Mutations in a minibinder against a lipocalin-like domain-containing protein

The target is a lipocalin-like domain-containing protein from Prevotellaceae.

Target sequence: MVCCSVNAQTATETFNFPKMTDIPTGAWTINQKLDGVSIVRKKSNLTMTFATADGKKAPEYAIDANNKGVDVQAACLLPGNTLTISTEKKNIVSVQFYYLSKSKAAIGKNYQITPEGTYPGEKAYTYIWTGKTQKFELKNLTNKAGIEIHKIVVTYEDAE

Starting binder sequence: MIYEVSYIFDGKRVNLILEKEKVDDKFIYRVYVNGRFVAEETVPEDQDAELMERGLRVKYRDEDGELQLMHLQIDEDDDLNVILRKL

Here is the predicted structure of the unmutated complex.
């Protein structure tokens, strides 16, 4: 055997917004403002933070009633809002968003992701960034539309 | 058992320690922020699962006098989850 790739051991962390009313009970309530709210997970060393940033309205925790008879709780980033994912001890290598509409414009065209990465975009209702960073930011650059995100799956590896 | 995590919140580095100690038929939870004791909760052993479903709710004033709310949970994978905001 002459060629072995050295693979960093990767893991995933899931931020599942429908569960934020249940575990822990009442951690978030429907229509709650999310500006300045952070979620910290010790094992992944990930911190997710929501901010109004340049927006006129704060990000919100809301029910999207357009999901074909199933109400789905989501984190809503309104125009100018940001979502940041950071770590001091890992590398973030992918961030996958699950959103509630088919509009690819919700993340792919009208949102700024820092740092720049790769955007394979062939799947409905999901958008994935791949790259390598210790700080990831999604900013809604539109002046008209929010995005309802119901789940985020972060893939990370040890920073060594 | 000690759970320790550091993170950046509101532009400042925070070190959080959650200590879980069993004494007889009870668990004692102690919370420290940047080395300062901020909260304690004692729960009967048979009520610990219900406590973790509800989470520890800790209100405290930080070094700048700002009122903070913290929800702390140890999940089924023995991982510490924290949800934070200023009040």
């Amino acid at each position: 055997m002459v060629c072995c790739s050295v693979n960093a051991q990767t893991a995933t962390e899931t931020f599942n917004f429908p569960k934020m009313t249940d575990i822990p009970t009442g951690a978030w309530t429907i229509n709650q403002k999310l500006d300045g709210v952070s979620i910290v997970r010790k094992k992944s060393n990930l911190t997710m933070t929501f901010a109004t940033a340049d927006g006129k309205k704060a990000p919100e925790y809301a029910i999207d009633a357009n999901n074909k008879g199933v109400d789905v709780q989501a984190a809503c980033l309104l125009p100018g809002n940001t979502l940041t994912i950071s770590t001091e001890k890992k590398n973030i290598v992918s961030v996958q968003f699950y959103y509630l509409s088919k509009s690819k414009a919700a993340i792919g065209k009208n949102y700024q992701i820092t740092p720049e990465g790769t955007y394979p975009g062939e799947k409905a209702y999901t958008y994935i960034w791949t790259g390598k960073t210790q700080k990831f930011e999604l900013k809604n650059l539109t002046n008209k539309a929010g995005i309802e995100i119901h789940k985020i799956v972060v893939t990370y590896e040890d920073a060594e | 058992m000690i759970y320790e995590v550091s993170y950046i919140f509101d532009g400042k580095r925070v070190n959080l320690i959650l200590e879980k100690e069993k004494v007889d038929d009870k668990f004692i939870y102690r919370v420290y922020v940047n080395g300062r004791f901020v909260a304690e909760e004692t729960v009967p052993e048979d009520q610990d699962a219900e406590l973790m479903e509800r989470g520890l709710r800790v209100k405290y004033r930080d070094e700048d006098g700002e009122l903070q709310l913290m929800h702390l949970q140890i999940d089924e994978d023995d991982d510490l989850n924290v949800i934070l905001r200023k009040l």

All structures and binding effects here are computed, not measured, and may be mistaken.

(1) The binder mutant E4I/R85H is predicted to bind much worse than the starting design, which remains the reference. Binder E4 only grazes target K42, while R85, in the binder's seventh strand, packs against target V37. The mutant has no reliable modelled position on the target, so its contacts cannot be read and neither mutation can be singled out.

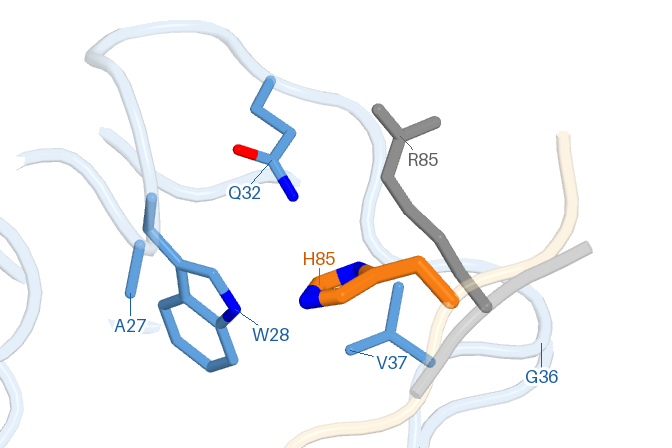
R85H, overlaid on the earlier pose, near target W28, G36 and V37; close-ups show old side chains in gray, new ones in orange and target residues in blue. Only one of the repeated predictions is pictured each time, with dashes for its possible hydrogen bonds; the discussion ignores those that don't recur across predictions.

(2) F9H/R13L is expected to hurt greatly. In the reference, F9 of the first strand rests on target S38, and R13 of the second forms a salt bridge with target E88. Histidine is more polar than phenylalanine, and leucine cannot pair with a carboxylate. Either could matter, but no dependable complex emerges to distinguish them.

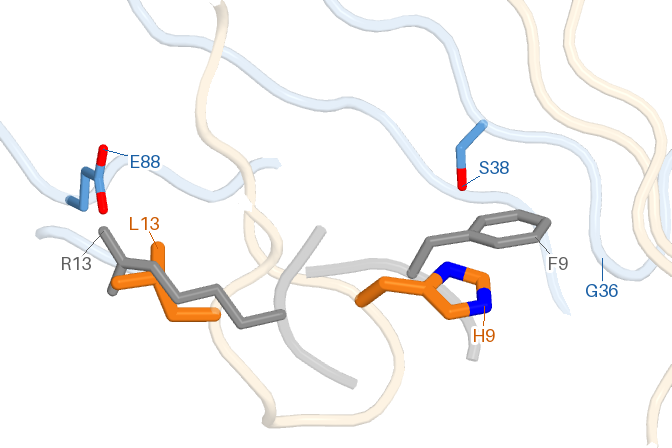
F9H and R13L with target G36, S38 and E88.

(3) With E4T/H71I, predicted binding is improved, and this mutant becomes the reference. T4, like the glutamate before it, only brushes target K42. In the sixth strand, I71 takes over the histidine's packing on target A27, while binder V82 loses its packing on target V40. Isoleucine plausibly suits the nonpolar alanine, and both new residues favor strands, but their contributions are not separated.

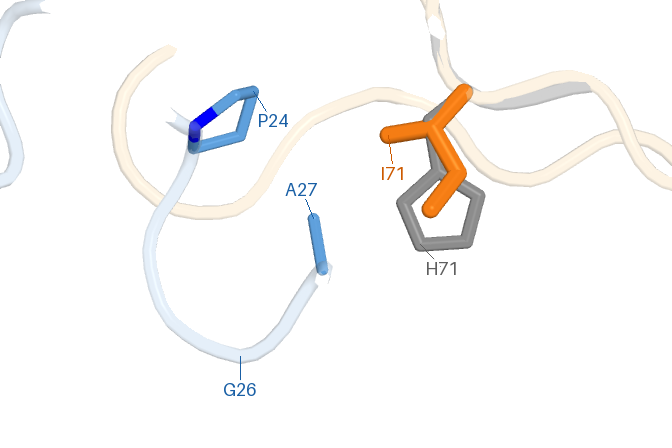
H71I with target P24, G26 and A27.

(4) Q73I/R85Q leaves predicted binding essentially unchanged and is not kept. Q73 in the sixth strand packs on target P24, whereas I73 makes no persistent contact. Q85 preserves the packing on target V37 and adds a hydrogen bond to target W28. Loss and gain may offset each other, and a positive charge at binder position 85 appears dispensable.

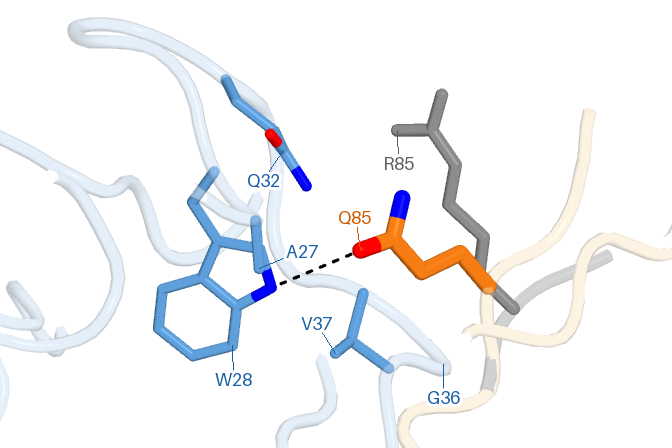
R85Q with target W28, G36 and V37.

(5) I71T/N81D is predicted to bind far worse. In the reference, I71 contacts target A27, and N81 of the seventh strand both packs against and hydrogen-bonds to target R41. The mutations make the first site more polar and the second negatively charged. Although aspartate might seem a good partner for arginine, the mutant finds no convincing binding position.

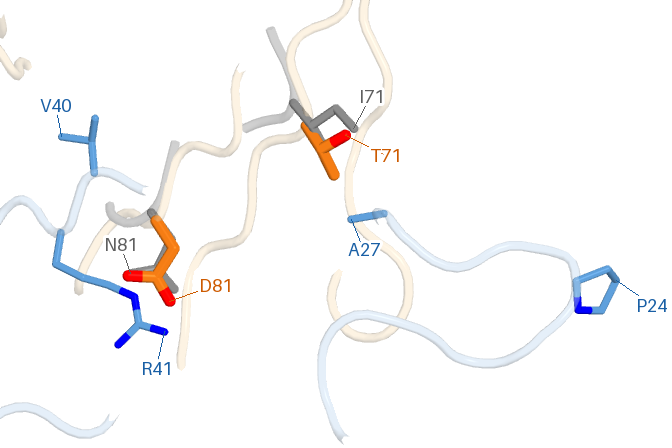
I71T and N81D with target P24, A27 and R41.

(6) Predicted binding is reduced for Q73L/I83V. L73 only skims target P24, on which the glutamine packs. I83 in the seventh strand lightly touches a patch including target W28, V37 and I39, and the shorter valine no longer reaches P24, A27 or V37. Looser packing may outweigh a new backbone hydrogen bond from binder T4 to target K42 and a salt bridge from binder D77 to target K43.

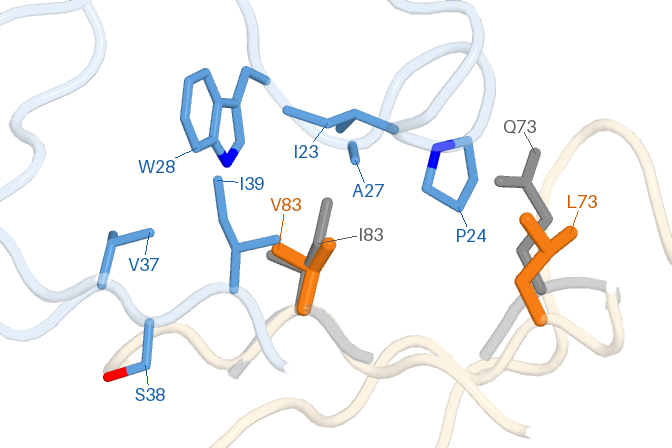
Q73L and I83V with target P24, W28, V37 and I39.

(7) Y3Q/N81D is expected to hurt severely. In the first strand, Q3 replaces the tyrosine's faint contact with target K42 by a hydrogen bond. D81 still lies against target R41, but loses the asparagine's hydrogen bond and forms no salt bridge. The recurrence of N81D in a poor mutant casts suspicion on it, although it is never tested alone.

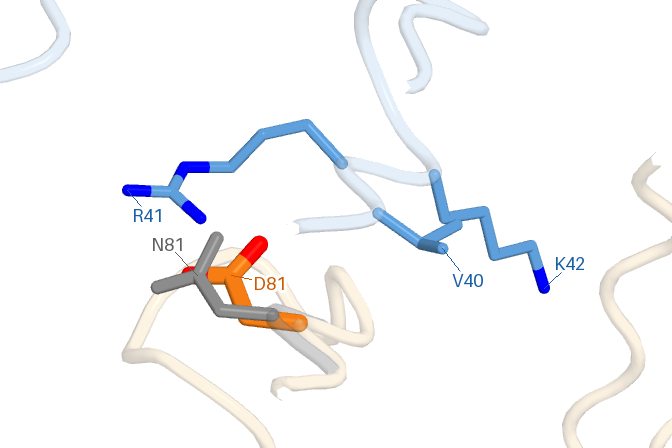
N81D with target V40, R41 and K42.

(8) For R13N/V82L, predicted binding is sharply reduced. Asparagine cannot reproduce the salt bridge from R13 to target E88. V82 pairs its backbone with target V40, and leucine, though capable of the same bond, is larger and less inclined to form strands. These explanations are tentative because the mutant's placement is unresolved.

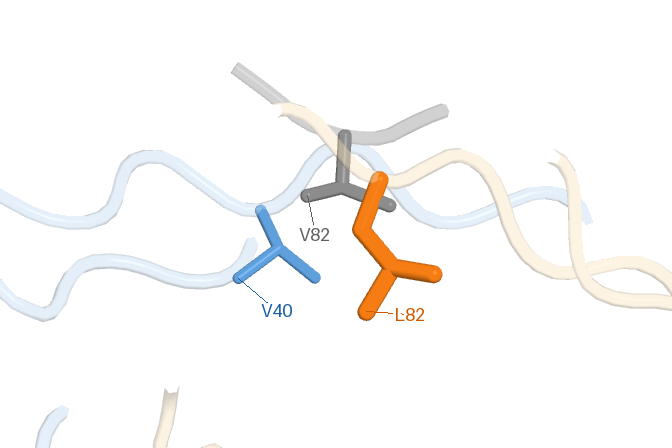
V82L with target V40.

(9) R57H/I83P is predicted to bind much worse. R57 in the fifth strand makes only glancing contact with target G26 and A27. I83 lies between binder V82 and L84, whose backbones bond to target V40 and S38. Proline lacks an amide hydrogen and restricts the backbone, so it probably distorts this paired strand, though no trustworthy complex is available to show it.

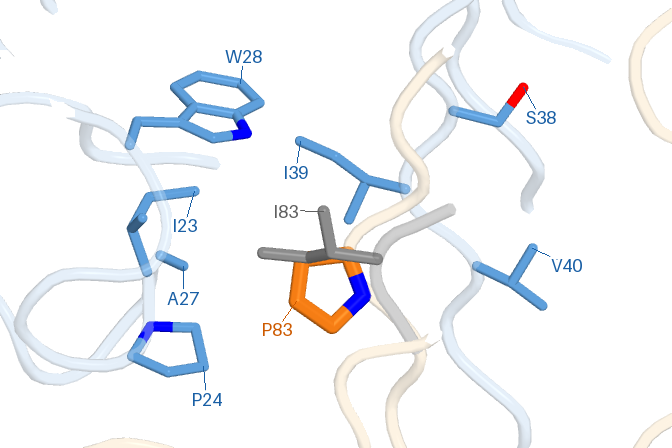
I83P, overlaid on the earlier pose, near target W28, S38, I39 and V40.

(10) Y7R/N81L is expected to hurt considerably. Y7 in the first strand packs on target V40, whereas R7 merely brushes it and target N45, T47 and E88. L81 packs on target P24 and R41 but cannot make the asparagine's hydrogen bond. Binder L84 also loses its packing on target S38. A flexible, charged side chain is probably a poor cover for V40.

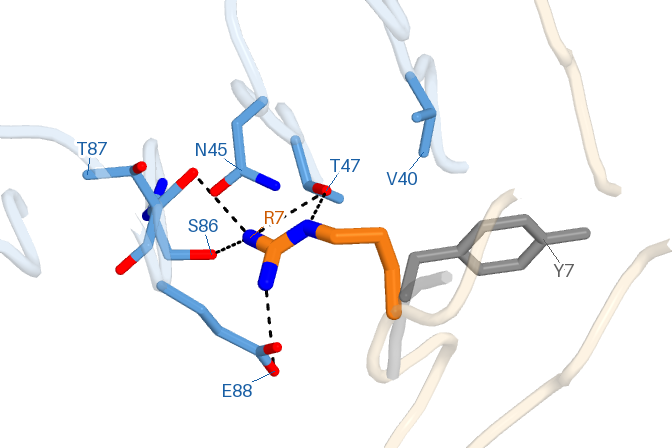
Y7R with target V40, N45, T47 and E88.

(11) Predicted binding is greatly reduced by S6G/R54N. Both positions have only marginal contacts before and after: 6, in the first strand, near target E88, and 54, in the helix, near target P24 and T25. Yet the binder shifts, losing hydrogen bonds from its D79 and L80 to the backbone of target K43 and K42. Glycine may loosen the strand, an effect the direct contacts would not reveal.

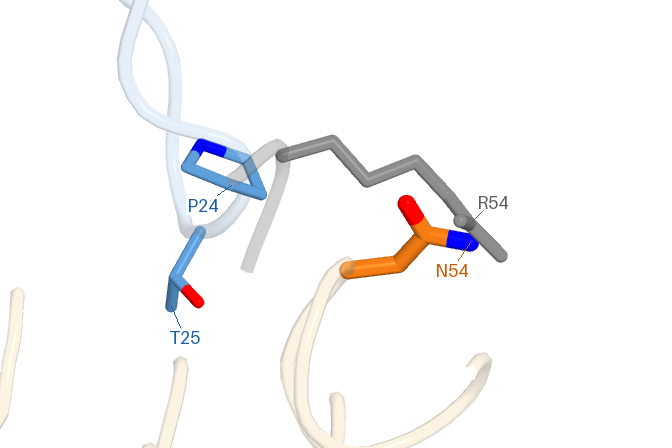
R54N with target P24 and T25.

(12) Q73Y/L84Q is expected to help, and it becomes the reference. Y73 keeps the packing on target P24, where an aromatic ring could sit well against proline. Q84 retains the backbone bond to target S38 but gives up the leucine's packing there. Elsewhere, binder T4 gains hydrogen bonds to target K42, D77 gains a salt bridge to target K43, and L80 loses its backbone bond to K42. Similar changes accompany the poorer mutant 6, so they alone do not explain the gain.

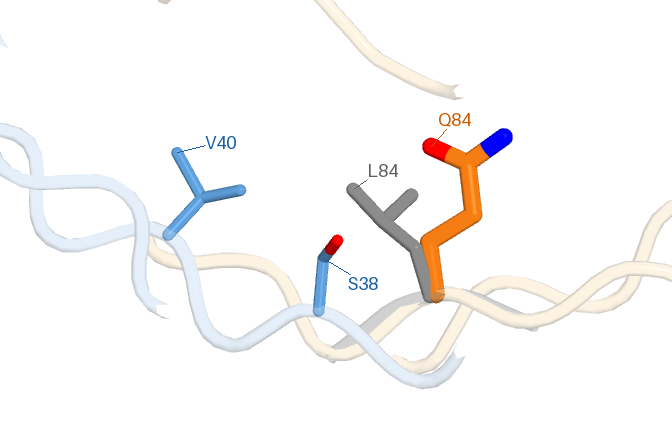
L84Q with target S38 and V40.

(13) T4Q/Y7V is predicted to bind far worse than this new reference. Q4 keeps the backbone hydrogen bond to target K42 but loses the threonine's additional one. V7 still packs on target V40, with a much smaller side chain. Together with mutant 10, this suggests that the aromatic ring matters, although the change at position 4 may contribute.

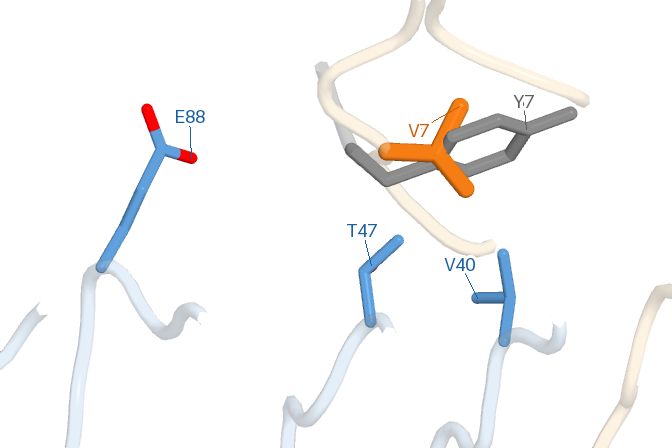
Y7V with target V40, T47 and E88.

(14) D79Q/N81Y is expected to hurt substantially. In the seventh strand, D79 packs on target K42 and K43, while Q79 packs on K43 and bonds to its backbone. Y81 stays against target R41 but loses the asparagine's hydrogen bond to the K42 backbone. Binder T4 also loses its bonds to K42, although L80 regains one. Disturbing this polar network and removing a negative charge beside two lysines may both be costly.

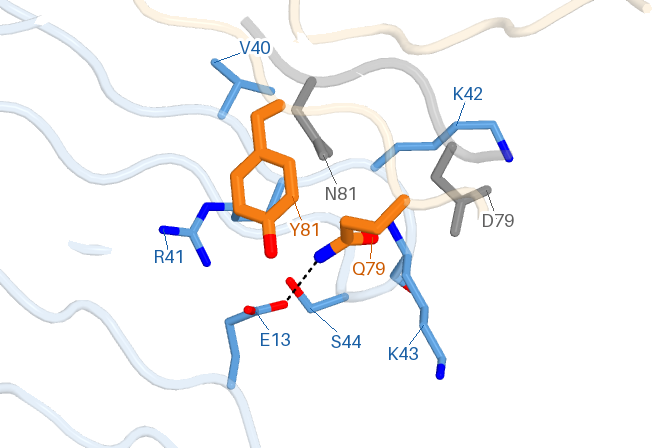
D79Q and N81Y with target R41, K42 and K43.

(15) With R13Y/R85A, predicted binding is about the same, and the reference stands. Y13 replaces the salt bridge to target E88 with a hydrogen bond and packing, while A85 only grazes target G36 and V37. Neither arginine therefore seems essential. Tyrosine may succeed in reaching E88 where the shorter leucine and asparagine could not, though those came with other mutations.

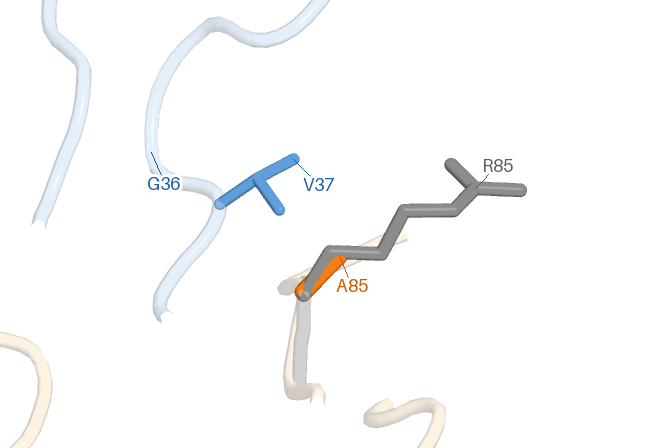
R85A with target G36 and V37.

(16) P44N/N81E is predicted to bind worse. Position 44, in the fourth strand, has no lasting target contact with either residue. E81 packs on target I39 and R41 and forms a salt bridge with R41, but loses the hydrogen bond to the K42 backbone. The backbone bond from binder E53 to target T25 also disappears. Charge pairing apparently does not make up for these losses, though P44N may also affect the fold.

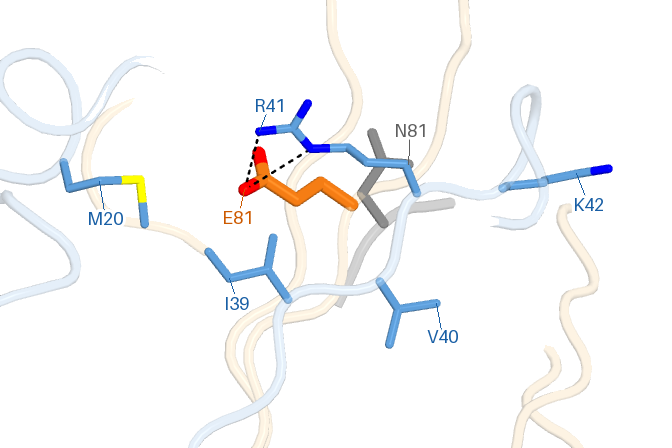
N81E with target I39, R41 and K42.

(17) R54F/R85K makes little difference to predicted binding and is not adopted. F54 remains as peripheral to target P24 and T25 as the arginine. K85 keeps the packing on target V37, adding a salt bridge to target D35 and a hydrogen bond to the backbone of target K33. These bonds bring no evident benefit, perhaps because they compete with water.

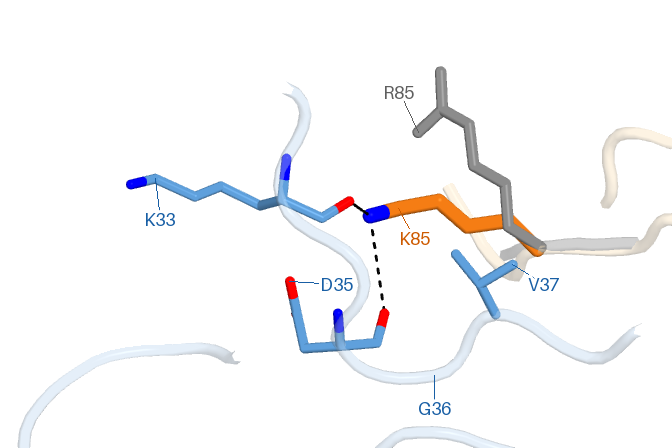
R85K with target K33, D35 and V37.

The best design is mutant 12, which carries E4T/H71I/Q73Y/L84Q and is predicted to bind far better than the starting design, with a confidently modelled interface.

Final binder sequence: MIYTVSYIFDGKRVNLILEKEKVDDKFIYRVYVNGRFVAEETVPEDQDAELMERGLRVKYRDEDGELQLMILYIDEDDDLNVIQRKL

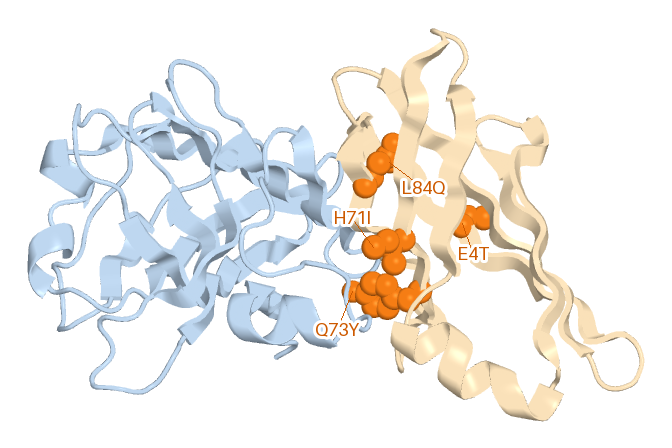
The final complex, with the target in pale blue, the binder in pale orange and side chains that differ from the start as orange spheres.

The predictions favor a binder that pairs a strand with the target's, through backbone bonds from positions 82 and 84 to target V40 and S38. Beside this pairing, they favor binder V82 and aromatic Y7 over target V40, F9 against target S38, and I83 near target M20. Target P24 and A27 appear to suit nonpolar and aromatic packing from binder I71 and Y73, while binder E53 and R57 bond to the T25 backbone.

At target R41, K42 and K43, the predictions favor compact polar and acidic partners: binder T4, N81, D77 and D79. Every mutant replacing N81 is predicted to bind worse, even one with a salt bridge. Target E88 accepts a long hydrogen-bond donor, arginine or tyrosine, at binder position 13, and position 85 tolerates glutamine, alanine or lysine. The changes to avoid are proline in the pairing strand, glycine in the first strand, loss of the ring at position 7 and replacement of N81. Because all mutations come in pairs, each of these preferences remains an inference.